# A nanobody against a RelE/ParE family toxin

The target was a type II toxin-antitoxin system RelE/ParE family toxin from Nitrospirillum amazonense.

Target sequence: MLNLYFLPVAQSEIEAARQWYDDQLPDLGTRFLIAVDGVLARIQENPQQFPVVRAVSRRAIINGFPYALYFKVSGGNVYVTGCVHMRRHPRRWRR

Starting nanobody (VHH): QVQLQESGGGLVMTGGSLRLSCAVSGRSVFGLPVAWFRQAPGKEREFVSGMSGLSGRTYSADSVKDRFTISRDKTKNTVYLQMNSLKPEDTAVYYCAAANGYAGKEPTKPEDFDYWGQGTQVTVSS

Backbone model:
């Protein structure tokens, strides 16, 4: 079982997205976090199902939201390195 | 290293309330799957209430559903168990537990958790 860690920048990005969605509609930030939890479970189950986008970094699109999680696997651990709106980094949408 | 320390246990009358605290050190509670378990004398440790790591969705054993509420405070890095409408059968040592990662959607077995506190006694008298 892969252990799961969040880098500080990833924590900040996830919280910022959650807050932004809550500001749009009640409960929308919670629905965003539920979607993120779903992707995290899939990453822990089989991280190779998500494509490598740069060196050791993989990208998982968050279902139903225009955000992607970036992560790497090292030493039996998953490190979530970012949670980024796909339009803020257009060069990453293809590689 | 992750360490968990429970507090807030004690003696309470039937129908009363208590709030248990679980101070987490060595890691942020952000995204950390957590749960409360309890163990009465002569019985196995049983699941009470849990919280998913990131979304904070909660789930509880049927016997405490609607009476017990798990929560967390990122600022204080603490997990709570609010226990209302207490009954003598709630008497037990209560344990806080945490996992390194997701152990399925709603883990309820002791082996799903990697870190444990030393426990706090809750005694509910008639």

In the starting design, F30 of CDR1 rested on target F6, Q11 and I14. In CDR2, L54, S55 and R57 lay along the target helix spanning L33 to D37. From CDR3, N100 met target N3, and Y102 reached target D37, L40 and Q44.

All structures were computed, and every gain, loss or tie in binding was a prediction rather than a measurement. Numbering is sequential along each chain. Mutations are always the nanobody's, and the parent is the best design at the time.

## The CDR loops around target F6 and D37

The first mutant combined G31→A and G101→P. G31 had grazed target F6, and G101 target L2, L4 and Q44. The mutant was predicted to be a far weaker binder than the parent. It had no reliable pose; proline may have restricted CDR3, though either mutation could have been responsible.

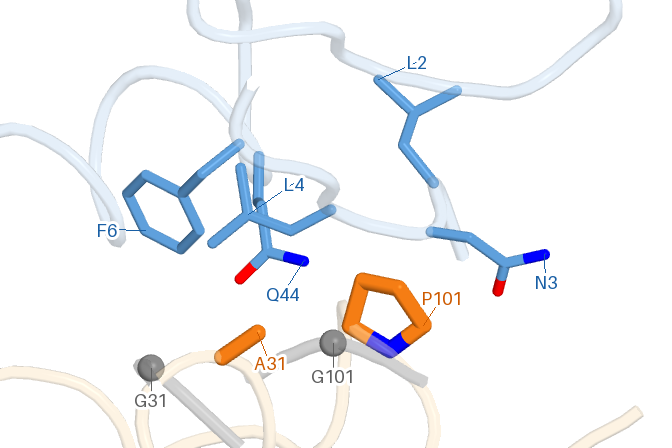
G101→P and G31→A, overlaid on the parent's pose near target L4, F6 and Q44, with old side chains gray, new ones orange and target residues blue. Only one of the repeated predictions is pictured each time, with dashes for its possible hydrogen bonds; the text follows the consensus of the predictions, so the two can differ.

G31→S, again beside target F6, came with Y102→R. The tyrosine had hydrogen-bonded to target D37 and, through its backbone, to Q44, while packing against L40. This variant showed poorer predicted binding and no dependable placement. Arginine could in principle pair with aspartate, but probably replaced the ring's packing poorly.

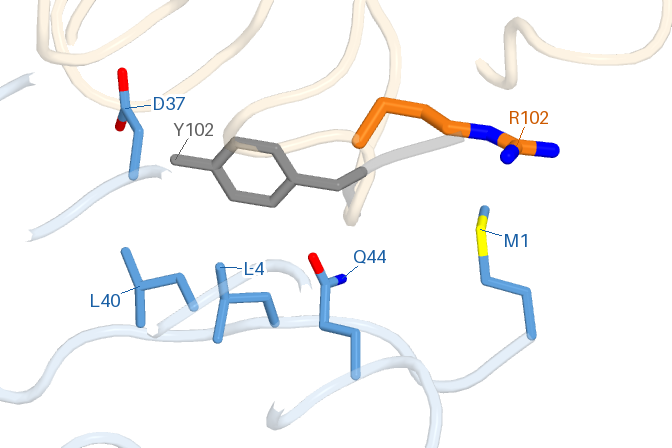
Y102→R near target D37, L40 and Q44.

F30→L and Y102→A replaced the rings on target F6, Q11 and I14 and on target D37, L40 and Q44, respectively. Together they seemed to diminish computed affinity sharply. No convincing complex formed, plausibly because much buried surface was lost along with the tyrosine hydroxyl.

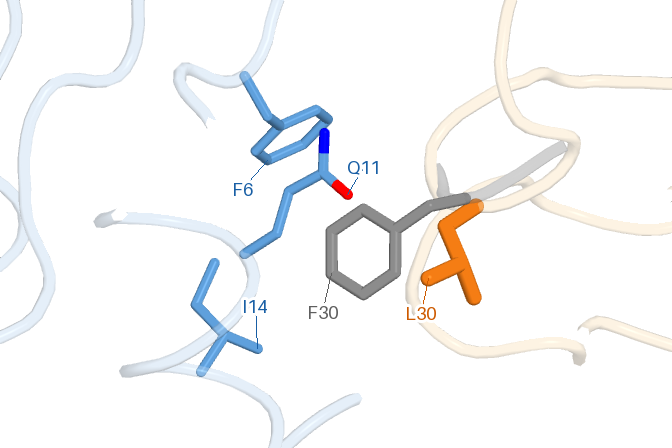
F30→L, overlaid on the parent's pose near target F6, Q11 and I14.

F30→R changed the same CDR1 contact, while S55→T altered a serine that lay against target L33 and I34 and hydrogen-bonded to D37. The mutant was modelled as a much weaker binder, with an uncertain pose. Threonine retains a hydroxyl, so the charge introduced beside a largely nonpolar patch was the likelier cause.

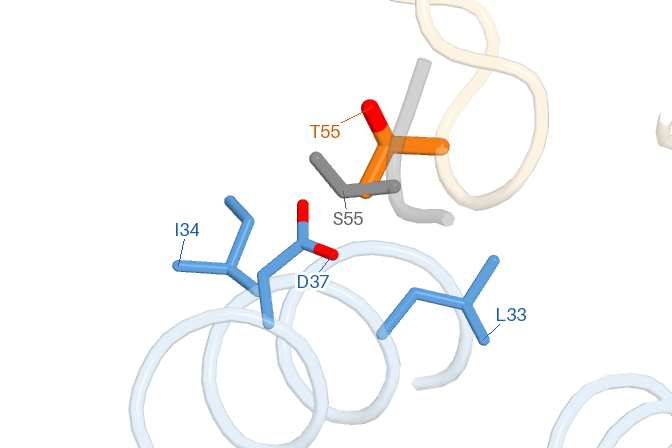
S55→T near target L33, I34 and D37.

Next, F30→T was paired with N100→Q, exchanging the ring by target F6 and the asparagine on target N3. Predicted binding was poorer, and the pose was unresolved. Threonine may have covered too little of the patch, although its effect could not be separated from the glutamine's.

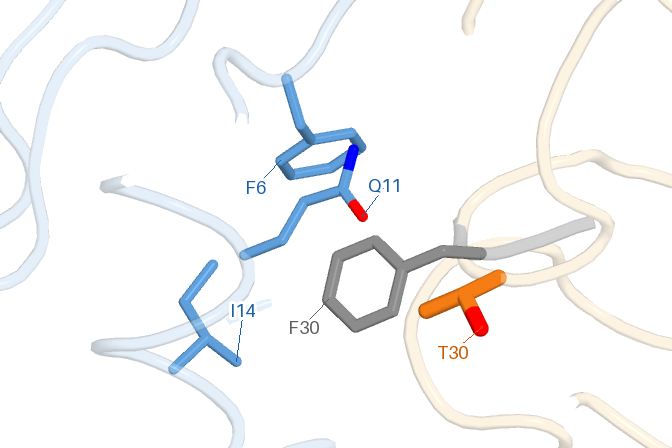
F30→T, overlaid on the parent's pose near target F6, Q11 and I14.

S55→D and Y102→W replaced both hydrogen-bond partners of target D37. They seemed to lower computed affinity, leaving no trustworthy pose. Aspartate would bring a like charge toward D37, and tryptophan is bulkier than tyrosine and lacks its hydroxyl. The parent was still the starting design.

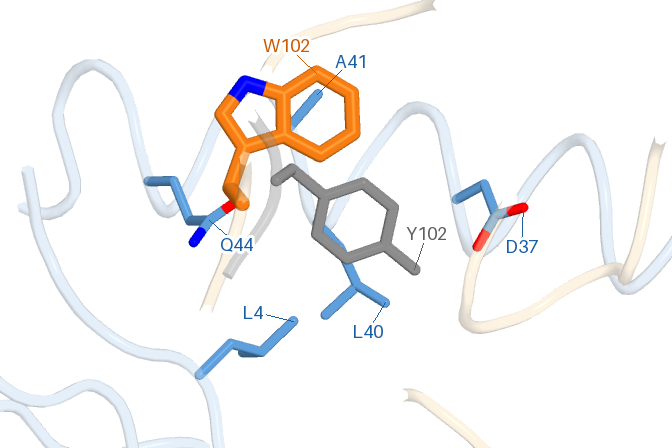
Y102→W, overlaid on the parent's pose near target D37, L40 and Q44.

G31→M and A99→R changed a glycine that only brushed target F6 and an alanine with no lasting contact. The mutant was predicted to be a stronger binder and became the parent. The pose shifted: M31 covered target F6, Q11 and I14, F30 moved to target R18 and L33, and L54 gained target L40. R99 merely skimmed target N3. Methionine's long, flexible side chain probably filled the patch as alanine and serine could not, though it was never tested alone.

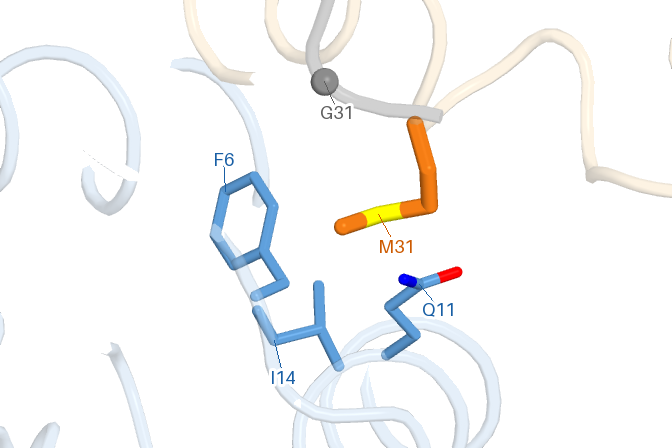
G31→M near target F6, Q11 and I14.

## The target's helices and N-terminal strand

L54→Y came with Y102→H. L54 had packed against target L33, D37 and L40. Y102 now shared a backbone hydrogen bond with target L4, bonded to D37 and also contacted F6, L40 and Q44. The variant showed far poorer predicted binding and could not be placed reliably. Tyrosine may have crowded the leucine's site, while histidine was probably too short to span the contacts of Y102.

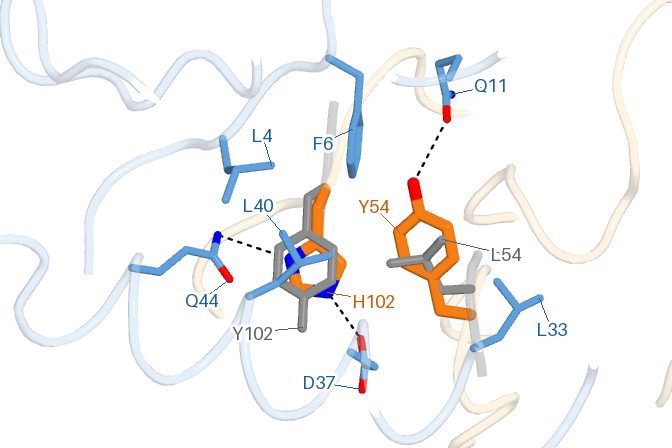
Y102→H and L54→Y near target L4, F6, L33, D37 and L40.

F30→R and L54→F replaced the ring on target R18 and L33 and the leucine on target L33, D37 and L40. Computed affinity appeared to fall steeply, with no settled pose. Arginine might have been repelled by target R18, and position 54 may again have lacked room for a ring.

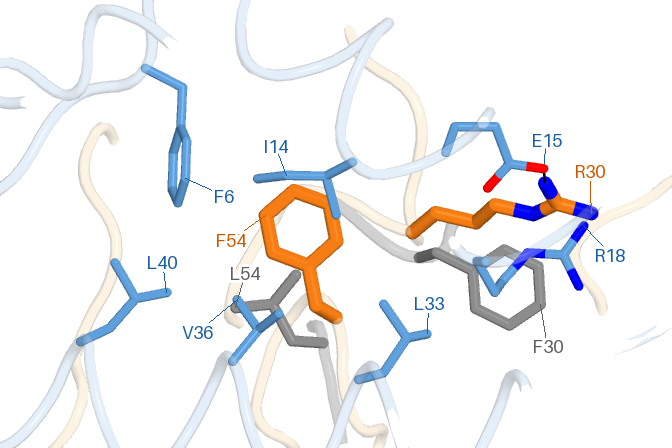
L54→F and F30→R near target R18, L33 and L40.

R99→Q and N100→H altered residues in slight contact with target N3 and Y5, respectively. The mutant was predicted to bind about as well as the parent, which was retained. H100 packed against target Y5, and Q99 made no steady contact. The arginine thus looked dispensable, pointing to M31 as the source of the earlier gain.

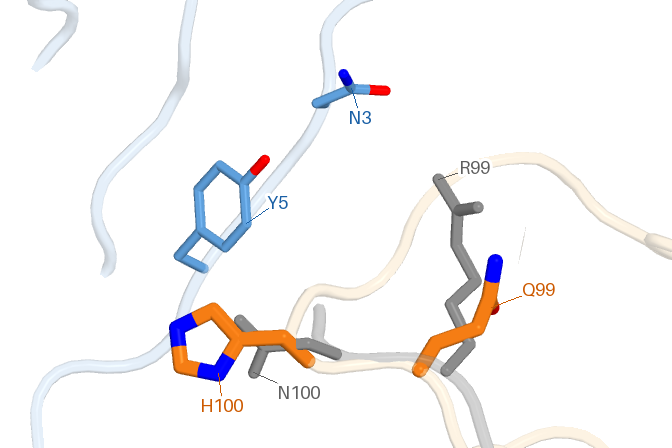
N100→H and R99→Q near target N3 and Y5.

F30→E removed the ring from target R18 and L33, and S55→T changed the serine against target I34 and D37. Predicted binding was essentially unchanged, and the parent stayed. E30 lay against target E15 despite their like charges, T55 contacted target L33 and I34, and L54 lost target L40. The contacts did not explain the tie, but the ring at 30 was apparently optional once M31 covered its former patch.

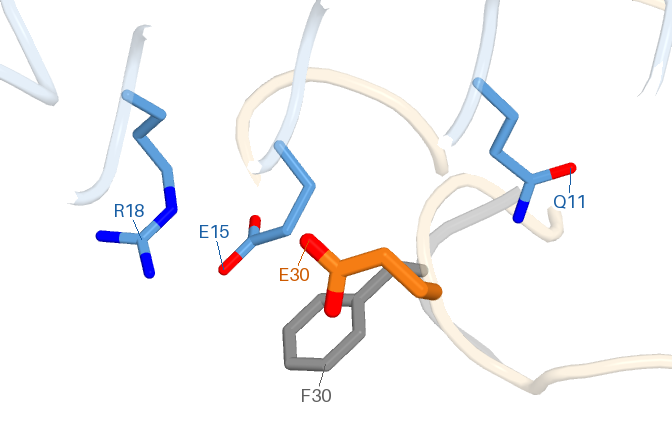
F30→E near target Q11, E15 and R18, with the parent overlaid on the new pose.

G101→E and Y102→R changed a glycine that brushed target L4 and Y5 and the tyrosine bridging target L4 and D37. The pair seemed to reduce computed affinity greatly, and no credible pose emerged. As in every mutant lacking Y102, losing the ring and its hydroxyl was a plausible cause, though the glutamate may have contributed.

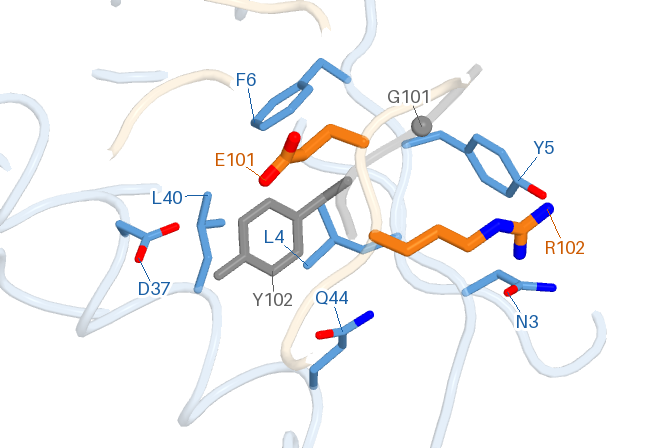
Y102→R and G101→E, overlaid on the parent's pose near target L4, Y5 and D37.

F30→P and S55→P put prolines where the parent met target R18 and L33 and target I34 and D37. This mutant was modelled as a far weaker binder, without a clear pose. Proline constrains the backbone and has no amide hydrogen to donate, so either loop could have been distorted.

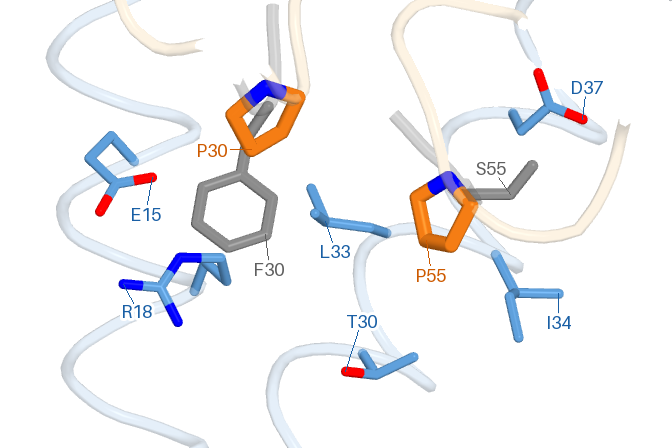
S55→P and F30→P near target R18, L33, I34 and D37.

R57→Q and G101→R replaced residues that lightly touched target D37 and target L4 and Y5, respectively. The variant showed better predicted binding and became the parent. R101 hydrogen-bonded to target N3 and packed against N3 and Y5, suggesting that its length and polar tip suited this strand. Q57 made no steady contact, but L54 gained target F6 and a backbone hydrogen bond to target D37, so both mutations may have helped.

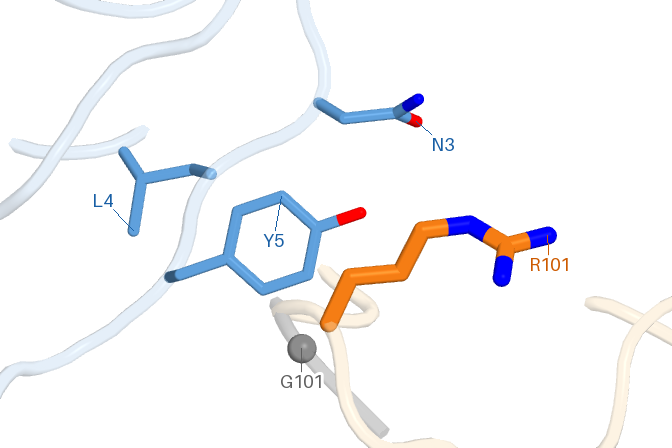
G101→R near target N3, L4 and Y5.

## CDR2 and the edges of the interface

Q57→R restored arginine at a position with no stable contact, and N100→K changed an asparagine grazing target Y5. The pair seemed to diminish computed affinity. K100 still only grazed Y5, whereas R57 formed a salt bridge with target D37. L54, however, lost target F6 and its backbone bond to D37, so the salt bridge may have come at the cost of a better seating of CDR2.

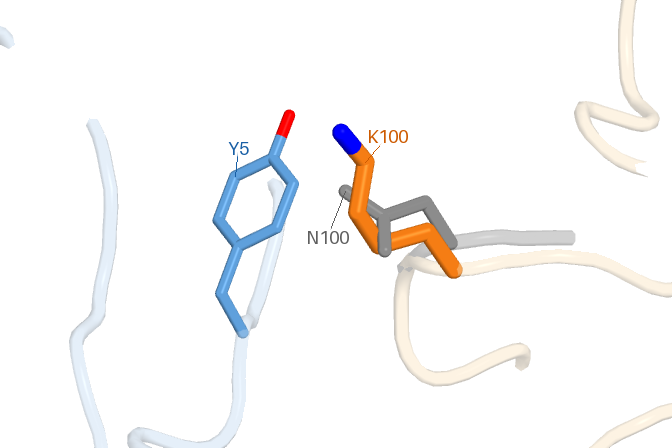
N100→K near target Y5.

S28→H and S55→R replaced serines hydrogen-bonded to target E15 and D37, respectively; S55 also lay against target L33 and I34. The mutant was predicted to be a much weaker binder and had no dependable pose. Both larger side chains may have disrupted short polar contacts, with arginine perhaps too bulky to fit against the helix.

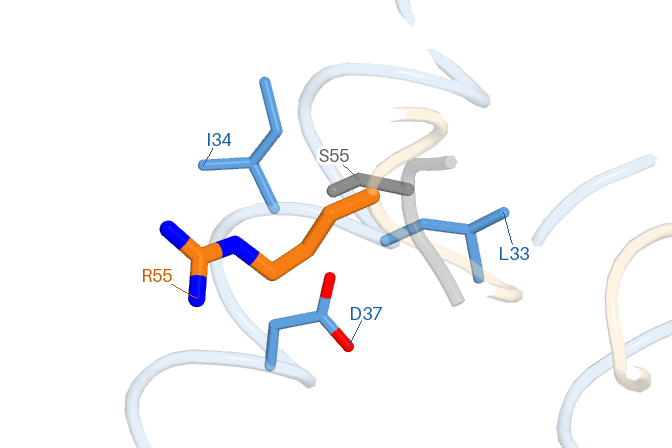
S55→R, overlaid on the parent's pose near target L33, I34 and D37.

N100→K, again at the light contact with target Y5, was combined with K105→R, where the lysine had rested on target M1. This variant showed better predicted binding and was carried forward. K100 still skimmed Y5 and R105 still packed against M1, so the contacts did not explain the gain. It did suggest that Q57→R, rather than N100→K, had caused the earlier loss.

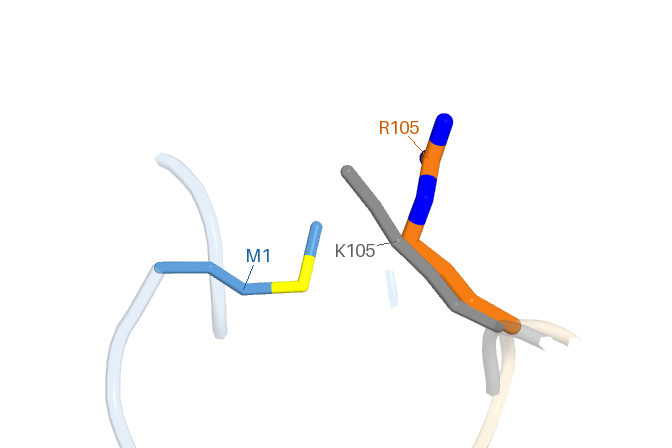
K105→R near target M1.

## The whole interface

That last mutant was the best overall, with a confidently modelled interface and far better predicted binding than the start. It carried G31→M, R57→Q, A99→R, N100→K, G101→R and K105→R.

Final sequence: QVQLQESGGGLVMTGGSLRLSCAVSGRSVFMLPVAWFRQAPGKEREFVSGMSGLSGQTYSADSVKDRFTISRDKTKNTVYLQMNSLKPEDTAVYYCAARKRYAGREPTKPEDFDYWGQGTQVTVSS

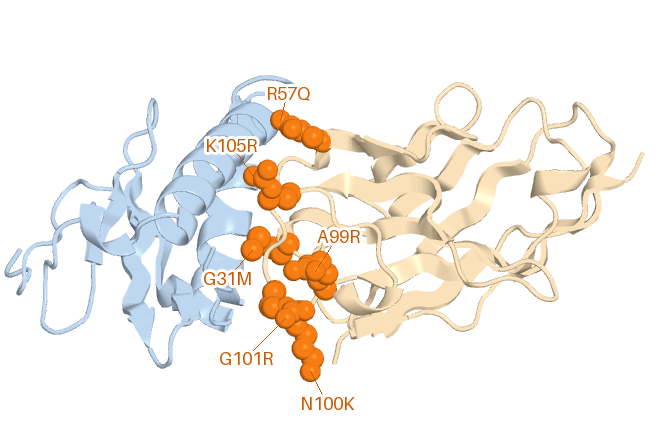
The final complex, with the target pale blue, the nanobody pale orange and side chains that differ from the start as orange spheres.

The predictions favored a long nonpolar side chain at nanobody position 31, covering target F6, Q11 and I14, and leucine at 54, against target F6, L33 and L40. Target D37 was best served by a small hydroxyl residue at 55 and by tyrosine at 102, which also tied the helix to the strand at target L4. Around this core, the favored design placed R101 on target N3 and Y5, R105 on target M1, R27 on target Q11 and S28 on target E15, with framework K74 forming a salt bridge to target D22.

Positions 99 and 100 appeared more tolerant, as did 30 once M31 was present. Since mutations came in pairs, individual blame remained uncertain. The predictions nevertheless argued against replacing Y102, rings at 54, charged residues at 55, arginine at 30 or 57, and prolines at the loop positions tried.